Mutations in a nanobody against a Micrococcales DUF192 domain-containing protein

Target, the DUF192 domain-containing protein from Micrococcales: MAELSGFPGGMPVIRIRVGAGTDRTVDVPFAGTALRRLRGLLLGGDQLLLHPCTSVHGLGMRRALEVAYIGRDGTVLDVAPLRPWTMHLPRKGAAAVWETLPGELTALGVRPGTVLGFETP

Starting nanobody, numbered sequentially like the target: QVQLQESGGGLVQAGGSLRLSCAASGTSFRIERMGWYRQAPGKEREFVATIFRNGDEVYADSVKGRFTISRDNAKNTVYLQMNSLKPEDTAVYYCAVRLSTPNYRSYWGQGTQVTVSS

Folding the sequences together gives this model.
Amino acid sequence: MAELSGFPGGMPVIRIRVGAGTDRTVDVPFAGTALRRLRGLLLGGDQLLLHPCTSVHGLGMRRALEVAYIGRDGTVLDVAPLRPWTMHLPRKGAAAVWETLPGELTALGVRPGTVLGFETP
Amino acid sequence: QVQLQESGGGLVQAGGSLRLSCAASGTSFRIERMGWYRQAPGKEREFVATIFRNGDEVYADSVKGRFTISRDNAKNTVYLQMNSLKPEDTAVYYCAVRLSTPNYRSYWGQGTQVTVSS
């Protein structure tokens, strides 16, 4: 299993691989520092991978997002909408959160139980 | 600069069919995936279908069995065949593509209106 803890916190972009034996990858901006995680997507952008992270909020958001909660082993634990001006409760076992546009996770075939890999681009 | 040209929208009666097309130009990079999203008035944009370069297809549950996505890699064009249309399918349909490089940005068309009358 690729582990996000092995990546430098300042790394700007991480490649996410969806499932084994597929060419389904996406490069996602990485919020591996406290400052980047605090800022999130508040000033723009469509996708963000936050690590370490167990919950997210929609304060100041202009549009809804879709989020995947990712366990330490790369398994997707939950997928949920994140609406503007709402907050999620922390997800037990989550080590990272992938925020993206609504429908992107479906387009990639990501659902609870999906195993993700992490690579340098 | 990637440019997307959508066509094929229009007005159709329920039960009818439409075929949407979207041609991508302005890039020398391979197109990793091409797809369609839609947005009805007052609603959030939602996923419809996508097709990967290797031919893998993914559909939203609401359109499975009625919509078929296909692509012509030589023309960098994606198609959406929409059959058995329902009034609930009324929306602006947006083409979206993602290049192999950079693989973190989606490019969007301006949209084409599909209206299904009952």
């Amino acid at each position: 299993m690729a582990e996000l803890s092995g990546f430098p916190g300042g790394m700007p972009v991480i490649r996410i691989r969806v499932g084994a034996g597929t060419d389904r990858t996406v490069d996602v901006p990485f919020a591996g520092t406290a400052l980047r995680r605090l800022r999130g997507l508040l000033l723009g952008g469509d996708q963000l991978l936050l690590h370490p992270c167990t919950s997210v909020h929609g304060l100041g958001m202009r549009r809804a997002l879709e989020v995947a909660y990712i366990g330490r082993d790369g398994t997707v634990l939950d997928v949920a909408p994140l609406r503007p001006w709402t907050m999620h409760l922390p997800r037990k076992g989550a080590a990272a959160v992938w925020e993206t546009l609504p429908g992107e996770l479906t387009a990639l075939g990501v659902r609870p139980g999906t195993v993700l890999g992490f690579e340098t681009p | 600069q990637v440019q997307l040209q959508e066509s094929g929208g229009g007005l159709v009666q329920a039960g009818g069919s439409l075929r949407l097309s979207c041609a991508a130009s302005g890039t020398s990079f391979r197109i990793e995936r091409m797809g369609w999203y839609r947005q009805a008035p007052g609603k959030e944009r939602e996923f419809v279908a996508t097709i990967f370069r290797n031919g893998d297809e993914v559909y939203a549950d609401s359109v499975k069995g009625r919509f078929t996505i296909s692509r012509d890699n030589a023309k960098n064009t994606v198609y959406l065949q929409m059959n058995s249309l329902k009034p609930e399918d009324t929306a602006v349909y947006y083409c979206a593509v993602r290049l192999s490089t950079p693989n973190y940005r989606s490019y969007w068309g301006q949209g084409t209106q599909v209206t299904v009358s009952s």

All structures and effects on binding described here came from computational prediction, not from laboratory tests.

In round 1, p.Asp56Gly, p.Val58Leu and p.Tyr104Phe were predicted to be unfavorable for binding. The binder's CDR2 residues Asp56 and Val58 had grazed target Arg24 and rested on target Ala107, respectively, while Tyr104 in CDR3 lay against target Asp27. The variant could not be placed reliably, and the starting design remained the incumbent.

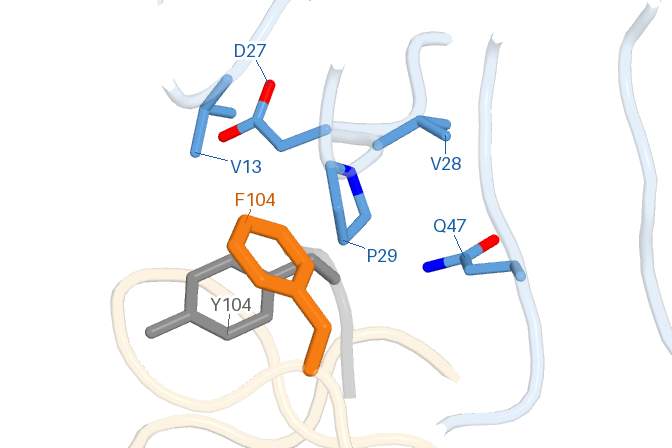
Binder mutation p.Tyr104Phe near target Val13, Asp27 and Pro29, with the old side chain gray, the new one orange and target residues blue. Dashes in these pictures mark polar contacts in a single prediction; the text follows the consensus of the predictions, so the two can differ.

According to the structural model, p.Glu32Tyr, p.Thr50Asp and p.Val58Ser in round 2 greatly decreased binding. Glu32 in CDR1 had no steady contact, but CDR2 residues Thr50 and Val58 had both touched target Ala107. No dependable pose emerged; a charge beside that nonpolar alanine may have been costly.

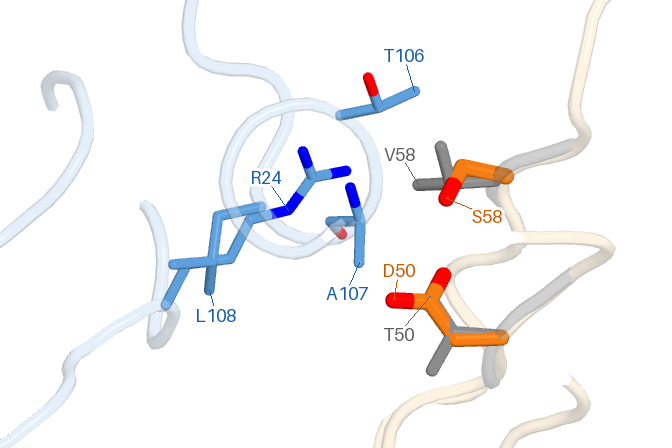
Mutations p.Val58Ser and p.Thr50Asp overlaid on the earlier pose, near target Thr106 and Ala107.

With p.Arg33Ala, p.Phe52Ile and p.Asn103Tyr in round 3, the predicted interaction suffered badly. Arg33 in CDR1 had formed a salt bridge with target Glu104, Phe52 in CDR2 had covered target Arg24 and Leu108, and Asn103 in CDR3 had hydrogen-bonded to the target backbone at Thr25 and Asp27. With all three altered, no credible complex was found.

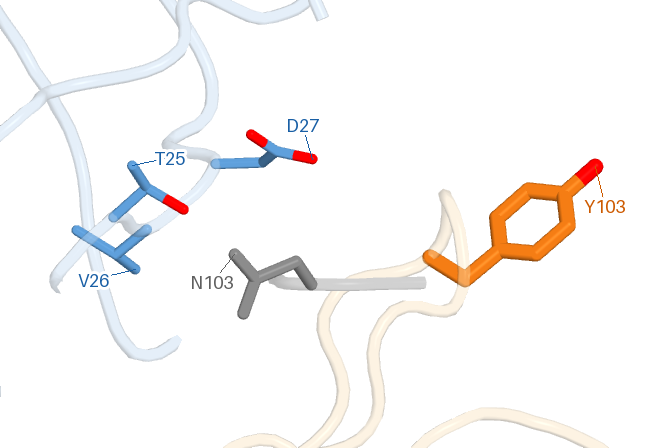
Mutation p.Asn103Tyr overlaid on the earlier pose, beside target Thr25, Val26 and Asp27.

Introduced in round 4, p.Arg33Thr, p.Val58Leu and p.Arg98Glu were a major setback for predicted binding. The mutations enlarged the side chain on target Ala107 and removed both arginines paired with target Glu104. Placement was uncertain, but a glutamate at CDR3 position 98 would probably repel that acidic partner.

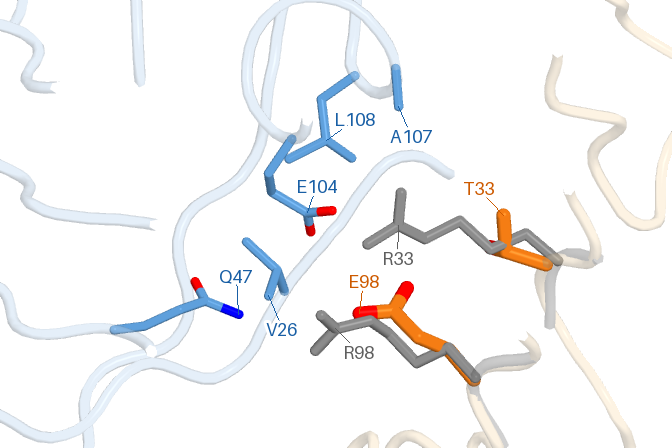
Mutations p.Arg98Glu and p.Arg33Thr overlaid on the earlier pose, near target Gln47, Glu104 and Leu108.

Relative to the incumbent, p.Asp56Trp, p.Val58Tyr and p.Asn103Ile in round 5 made the modelled interaction much weaker. Bulky rings replaced small residues near target Arg24 and Ala107, and isoleucine lacked the amide with which Asn103 could bond to the backbone of target Thr25. The binder's position was left unresolved.

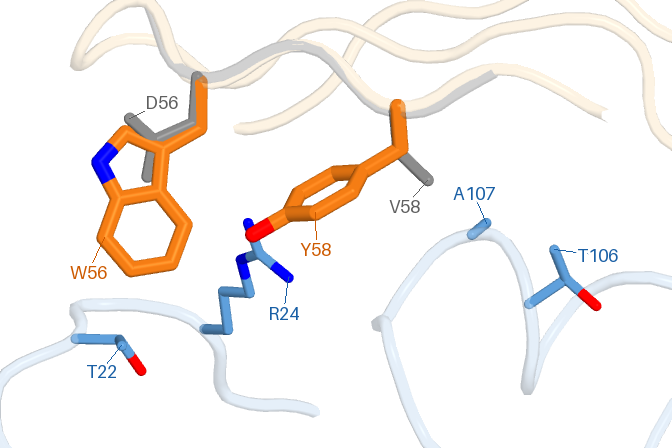
Mutations p.Val58Tyr and p.Asp56Trp overlaid on the earlier pose, near target Arg24 and Ala107.

For p.Phe29Gly, p.Glu57Pro and p.Val58Asn in round 6, predicted binding was much higher. Where Val58 had merely rested on target Ala107, Asn58 hydrogen-bonded to the backbone of target Thr106 and Ala107. Pro57 added a backbone hydrogen bond to target Arg24, which Glu57 had not steadily touched, while CDR1 position 29 stayed out of contact. The new bonds plausibly anchored CDR2, although no mutation was tested alone. Elsewhere, Glu32 reached target Val26 and Asp27, and Arg98 left target Glu104. This variant became the incumbent.

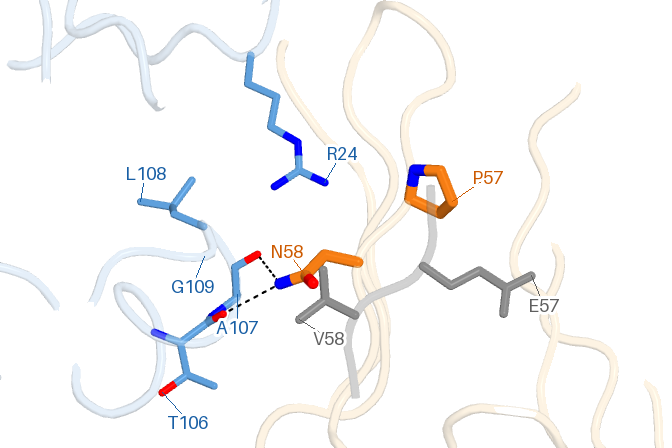
Mutations p.Val58Asn and p.Glu57Pro beside target Arg24, Thr106 and Ala107.

In round 7, p.Phe52Ile, p.Asn54Ser and p.Ser100Met were predicted to be strongly unfavorable. Asn54 in CDR2 had touched target Asp23, and Ser100 in CDR3 target Asp27. No reliable pose remained, possibly because isoleucine could not replace the broad ring of Phe52 against target Arg24 and Leu108.

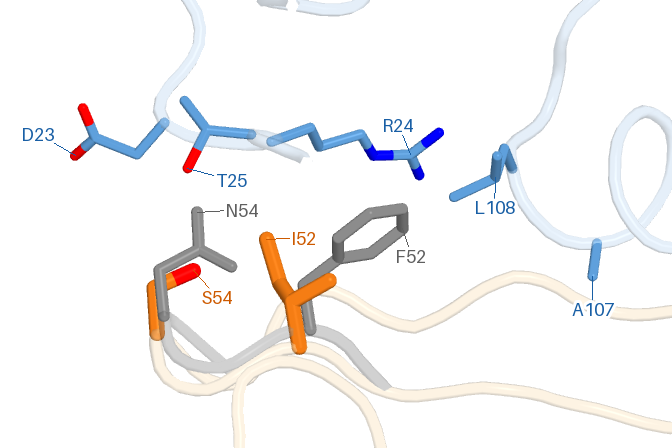
Mutations p.Phe52Ile and p.Asn54Ser overlaid on the earlier pose, near target Asp23, Arg24 and Leu108.

According to the model, p.Thr50Ile, p.Arg98Leu and p.Tyr104Phe in round 8 sharply decreased binding. Ile50 still touched target Ala107, and Phe104 retained the contacts with target Val13, Asp27 and Pro29, adding a backbone bond to target Asp46. Leu98 kept contact with target Gln47 but lost the arginine's salt bridge to target Asp46 and hydrogen bond to the target's Asp27 backbone, a likely source of the decline.

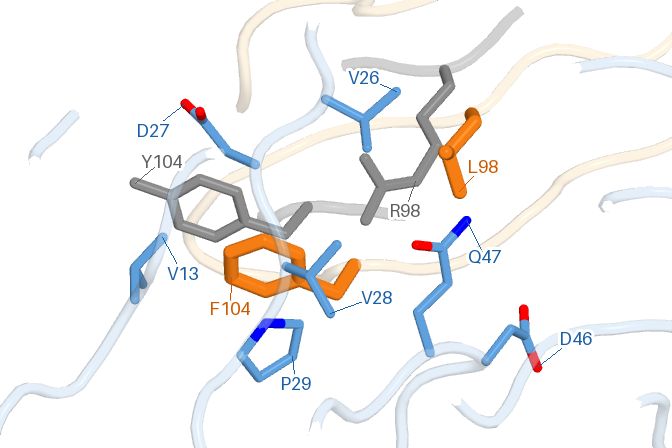
Mutations p.Tyr104Phe and p.Arg98Leu among target Val13, Asp27, Pro29, Asp46 and Gln47.

With p.Pro57Trp, p.Arg98His and p.Ser106Tyr in round 9, the predicted interaction suffered. Trp57 lost the backbone bond to target Arg24, and His98 traded the arginine's polar contacts for packing on target Val26. In CDR3, Tyr106 hydrogen-bonded to target Gln47 and Glu104, whereas serine had bonded to target Asp46. The new contacts apparently did not offset the losses.

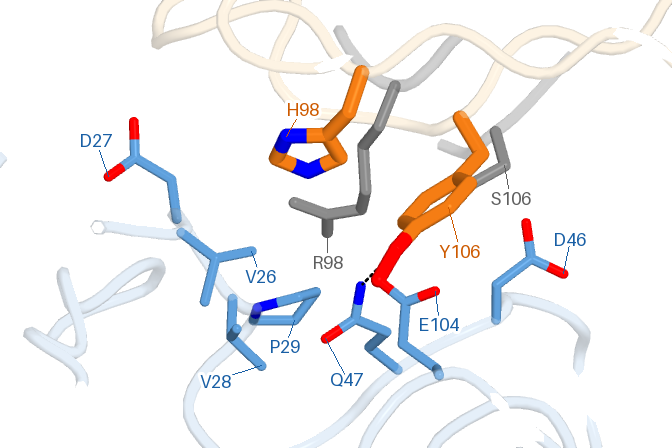
Mutations p.Arg98His and p.Ser106Tyr near target Val26, Asp46, Gln47 and Glu104.

Introduced in round 10, p.Arg98Gln, p.Tyr104Arg and p.Ser106Ala were a severe setback for modelled binding. They removed the charge and the hydroxyl that had held target Asp46, along with the ring lying on target Val13, Asp27 and Pro29. Without a trustworthy pose, their separate effects were unclear.

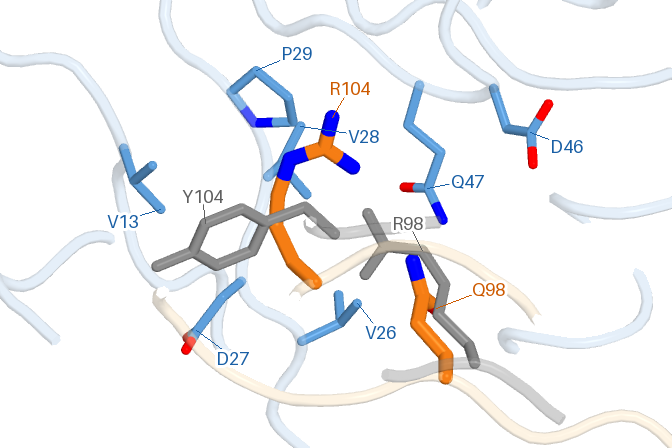
Mutations p.Tyr104Arg and p.Arg98Gln near target Val13, Asp27, Pro29 and Asp46.

Compared with the incumbent, p.Glu32Ile, p.Asn54His and p.Asn58Met in round 11 made the predicted interaction far weaker. Asn54 had touched target Asp23, while Glu32 had bonded to the target backbone at Asp27, and Asn58 at Thr106 and Ala107. Nonpolar isoleucine and methionine side chains would be unable to supply those bonds, and the variant found no convincing placement.

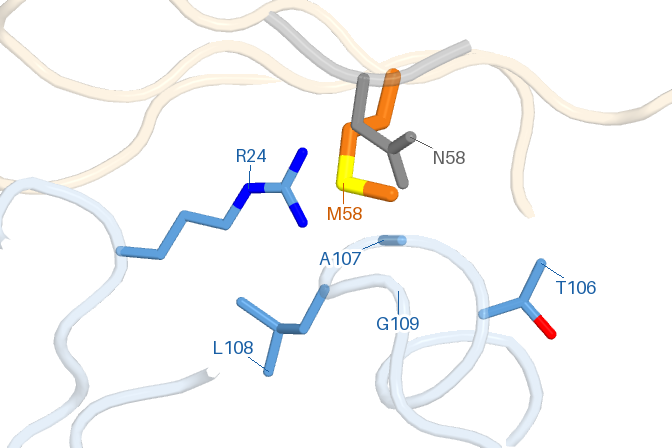
Mutation p.Asn58Met near target Arg24, Thr106 and Ala107.

For p.Phe52Glu, p.Asn54Arg and p.Ser100Lys in round 12, computed binding was much lower. Long, charged side chains replaced small residues beside target Asp23 and Asp27, as well as the ring on target Arg24 and Leu108. Although the charges looked complementary, no pose was dependable, perhaps because shape and nonpolar packing mattered more.

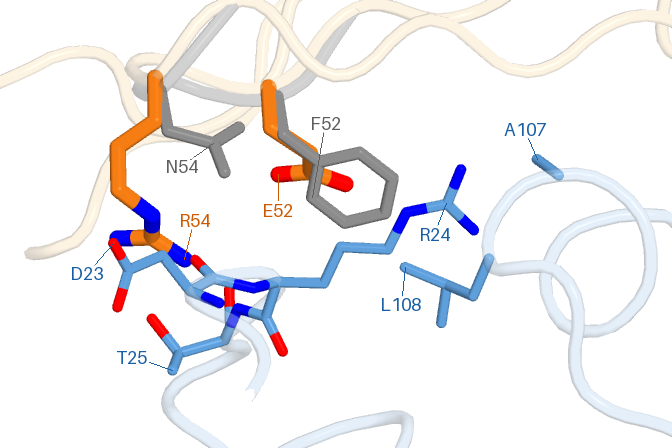
Mutations p.Phe52Glu and p.Asn54Arg overlaid on the earlier pose, near target Asp23, Arg24 and Leu108.

In round 13, p.Asn54Asp, p.Arg105Tyr and p.Ser106Ile were predicted to be highly unfavorable. The binder shifted, and Asp54 no longer touched target Asp23, possibly through charge repulsion. Tyr105 lost the arginine's faint contact with the target loop from Gly44 to Asp46, and Ile106 gave up the serine's hydrogen bonds to target Asp46.

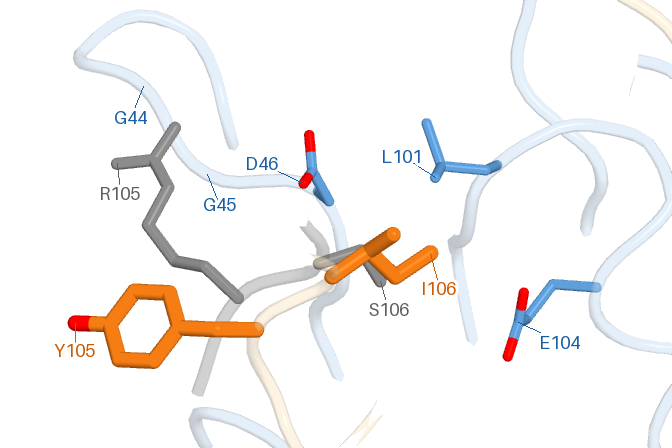
Mutations p.Ser106Ile and p.Arg105Tyr near target Gly44, Asp46, Leu101 and Glu104.

According to the model, p.Arg30Asp, p.Asn58Ser and p.Arg98Val in round 14 greatly decreased binding. CDR1 position 30 had no steady contact before or after. In a shifted pose, Ser58 touched target Ala107 without the asparagine's backbone-directed bonds, perhaps being too short, and Val98 lost the salt bridge to target Asp46.

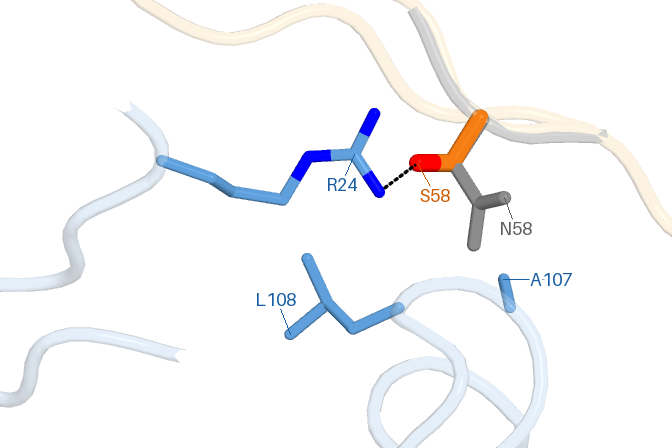
Mutation p.Asn58Ser near target Arg24 and Ala107, with the old binder overlaid on the new pose.

With p.Glu32Asn, p.Arg53His and p.Tyr104Arg in round 15, the predicted interaction benefited. Glu32 had bonded to target Asp27 while bringing like charges together; neutral Asn32 bonded instead to the backbone of target Asp23. That aspartate also gained a salt bridge from Arg30, a backbone bond from Asn54 and slight contact from His53 in CDR2, where arginine had made none. Arg104 preserved the tyrosine's packing on target Val13, Asp27 and Pro29, though Arg98 lost its bond to target Asp27. Since p.Tyr104Arg also appeared in round 10, its accompanying mutations evidently mattered. Relieved repulsion and the contacts around target Asp23 may explain the gain, and this variant became the incumbent.

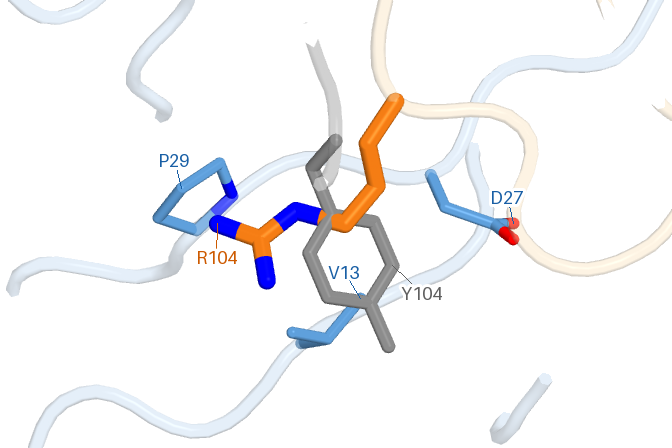
Mutation p.Tyr104Arg against target Val13, Asp27 and Pro29.

Introduced in round 16, p.Thr50Ser, p.Asp56Thr and p.Arg105Lys were a setback for predicted binding. Ser50 added a hydrogen bond to the backbone of target Ala107, and position 105 stayed out of contact. However, Thr56 lost the aspartate's salt bridge to target Arg24, and Pro57 and Asn58 also released that arginine, suggesting a loosened CDR2.

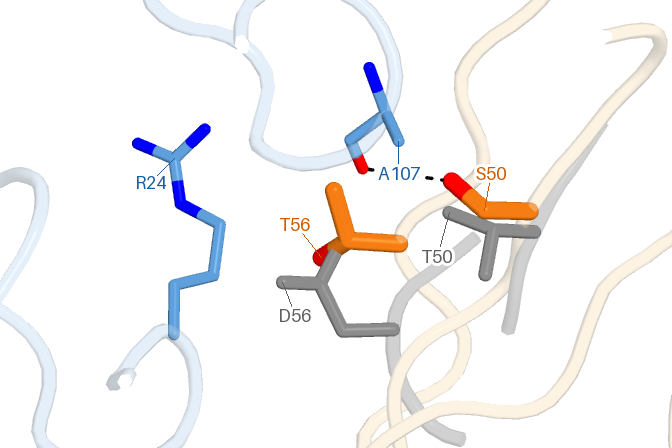
Mutations p.Thr50Ser and p.Asp56Thr near target Arg24 and Ala107.

Relative to the incumbent, p.Thr50Glu, p.Pro102Val and p.Asn103Tyr in round 17 made the modelled interaction much weaker. Pro102 in CDR3 had only brushed target Asp27. No reliable complex formed; a charge against target Ala107, or a ring where Asn103 had fitted along the target strand from Thr25 to Asp27, could have been responsible.

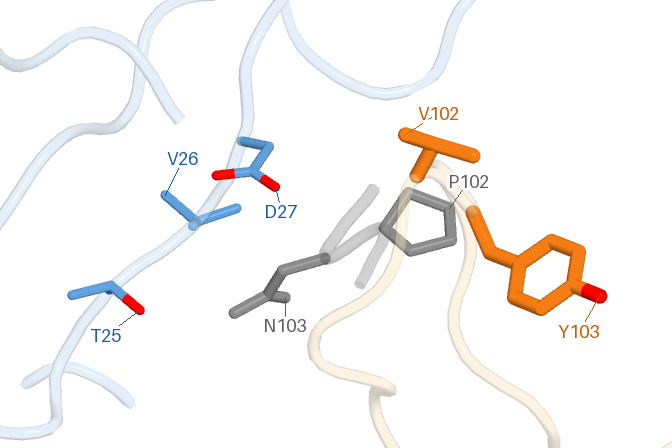
Mutations p.Asn103Tyr and p.Pro102Val overlaid on the earlier pose, beside target Thr25, Val26 and Asp27.

For p.Arg33Lys, p.Thr50Leu and p.Asn58Gly in round 18, predicted binding was far lower. Lys33 kept the salt bridge to target Glu104 but not the packing on target Leu108, while Leu50 spread from target Ala107 onto Glu104. Gly58 lost the asparagine's hydrogen bonds, and in the shifted pose Arg30 and Asn32 released target Asp23. Preserving the charge at position 33 was thus insufficient in this combination.

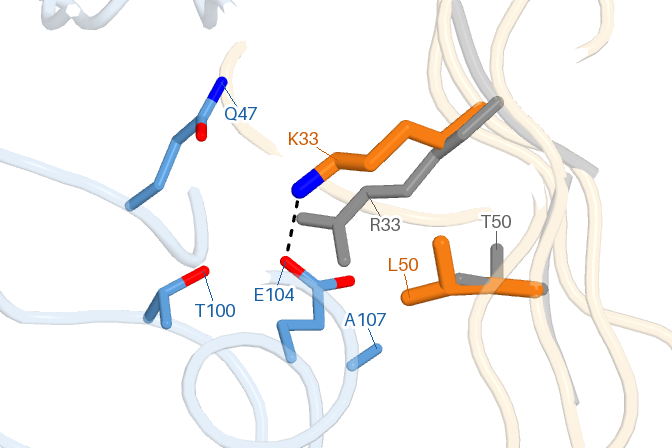
Mutations p.Arg33Lys and p.Thr50Leu near target Glu104 and Ala107, with the old binder overlaid on the new pose.

The best design was the round 15 variant, carrying p.Phe29Gly, p.Glu32Asn, p.Arg53His, p.Glu57Pro, p.Val58Asn and p.Tyr104Arg. Its interface was modelled with confidence, and its predicted binding far exceeded that of the starting design.

Final nanobody: QVQLQESGGGLVQAGGSLRLSCAASGTSGRINRMGWYRQAPGKEREFVATIFHNGDPNYADSVKGRFTISRDNAKNTVYLQMNSLKPEDTAVYYCAVRLSTPNRRSYWGQGTQVTVSS

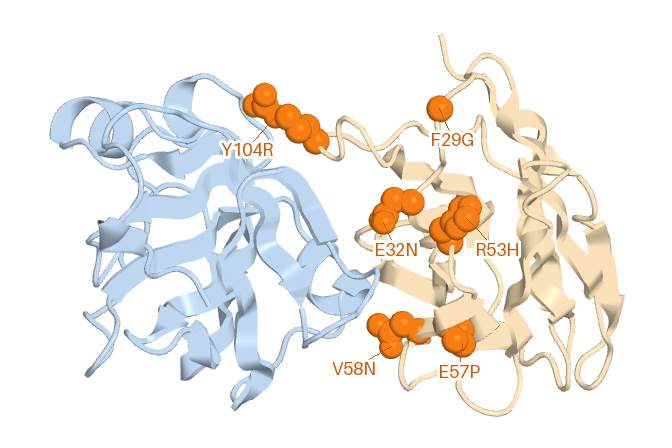
The final complex, with the target pale blue, the binder pale orange and side chains differing from the start as orange spheres.

Because mutations always came in groups, preferences at single positions remain inferences. Along the target's helix, the predictions favored Arg33 against Glu104 and Leu108, framework Phe47 and a compact, uncharged Thr50 against Ala107, and the amide of Asn58 bonding to the backbone at Thr106 and Ala107. Around target Asp23 and Arg24, they favored the ring of Phe52, complementary charges from Arg30 and Asp56, neutral Asn32 and Asn54, and the backbone of Pro57. Along the target strand from Thr25 to Asp27, they favored the hydrogen bonds of Asn103, with Arg104 packed alongside. Predicted binding fell in every variant that placed a charge or extra bulk at binder position 50, put a large hydrophobic residue at 58 or 103, or replaced Arg33, Phe52, Asn54, Asp56, Arg98 or Ser106.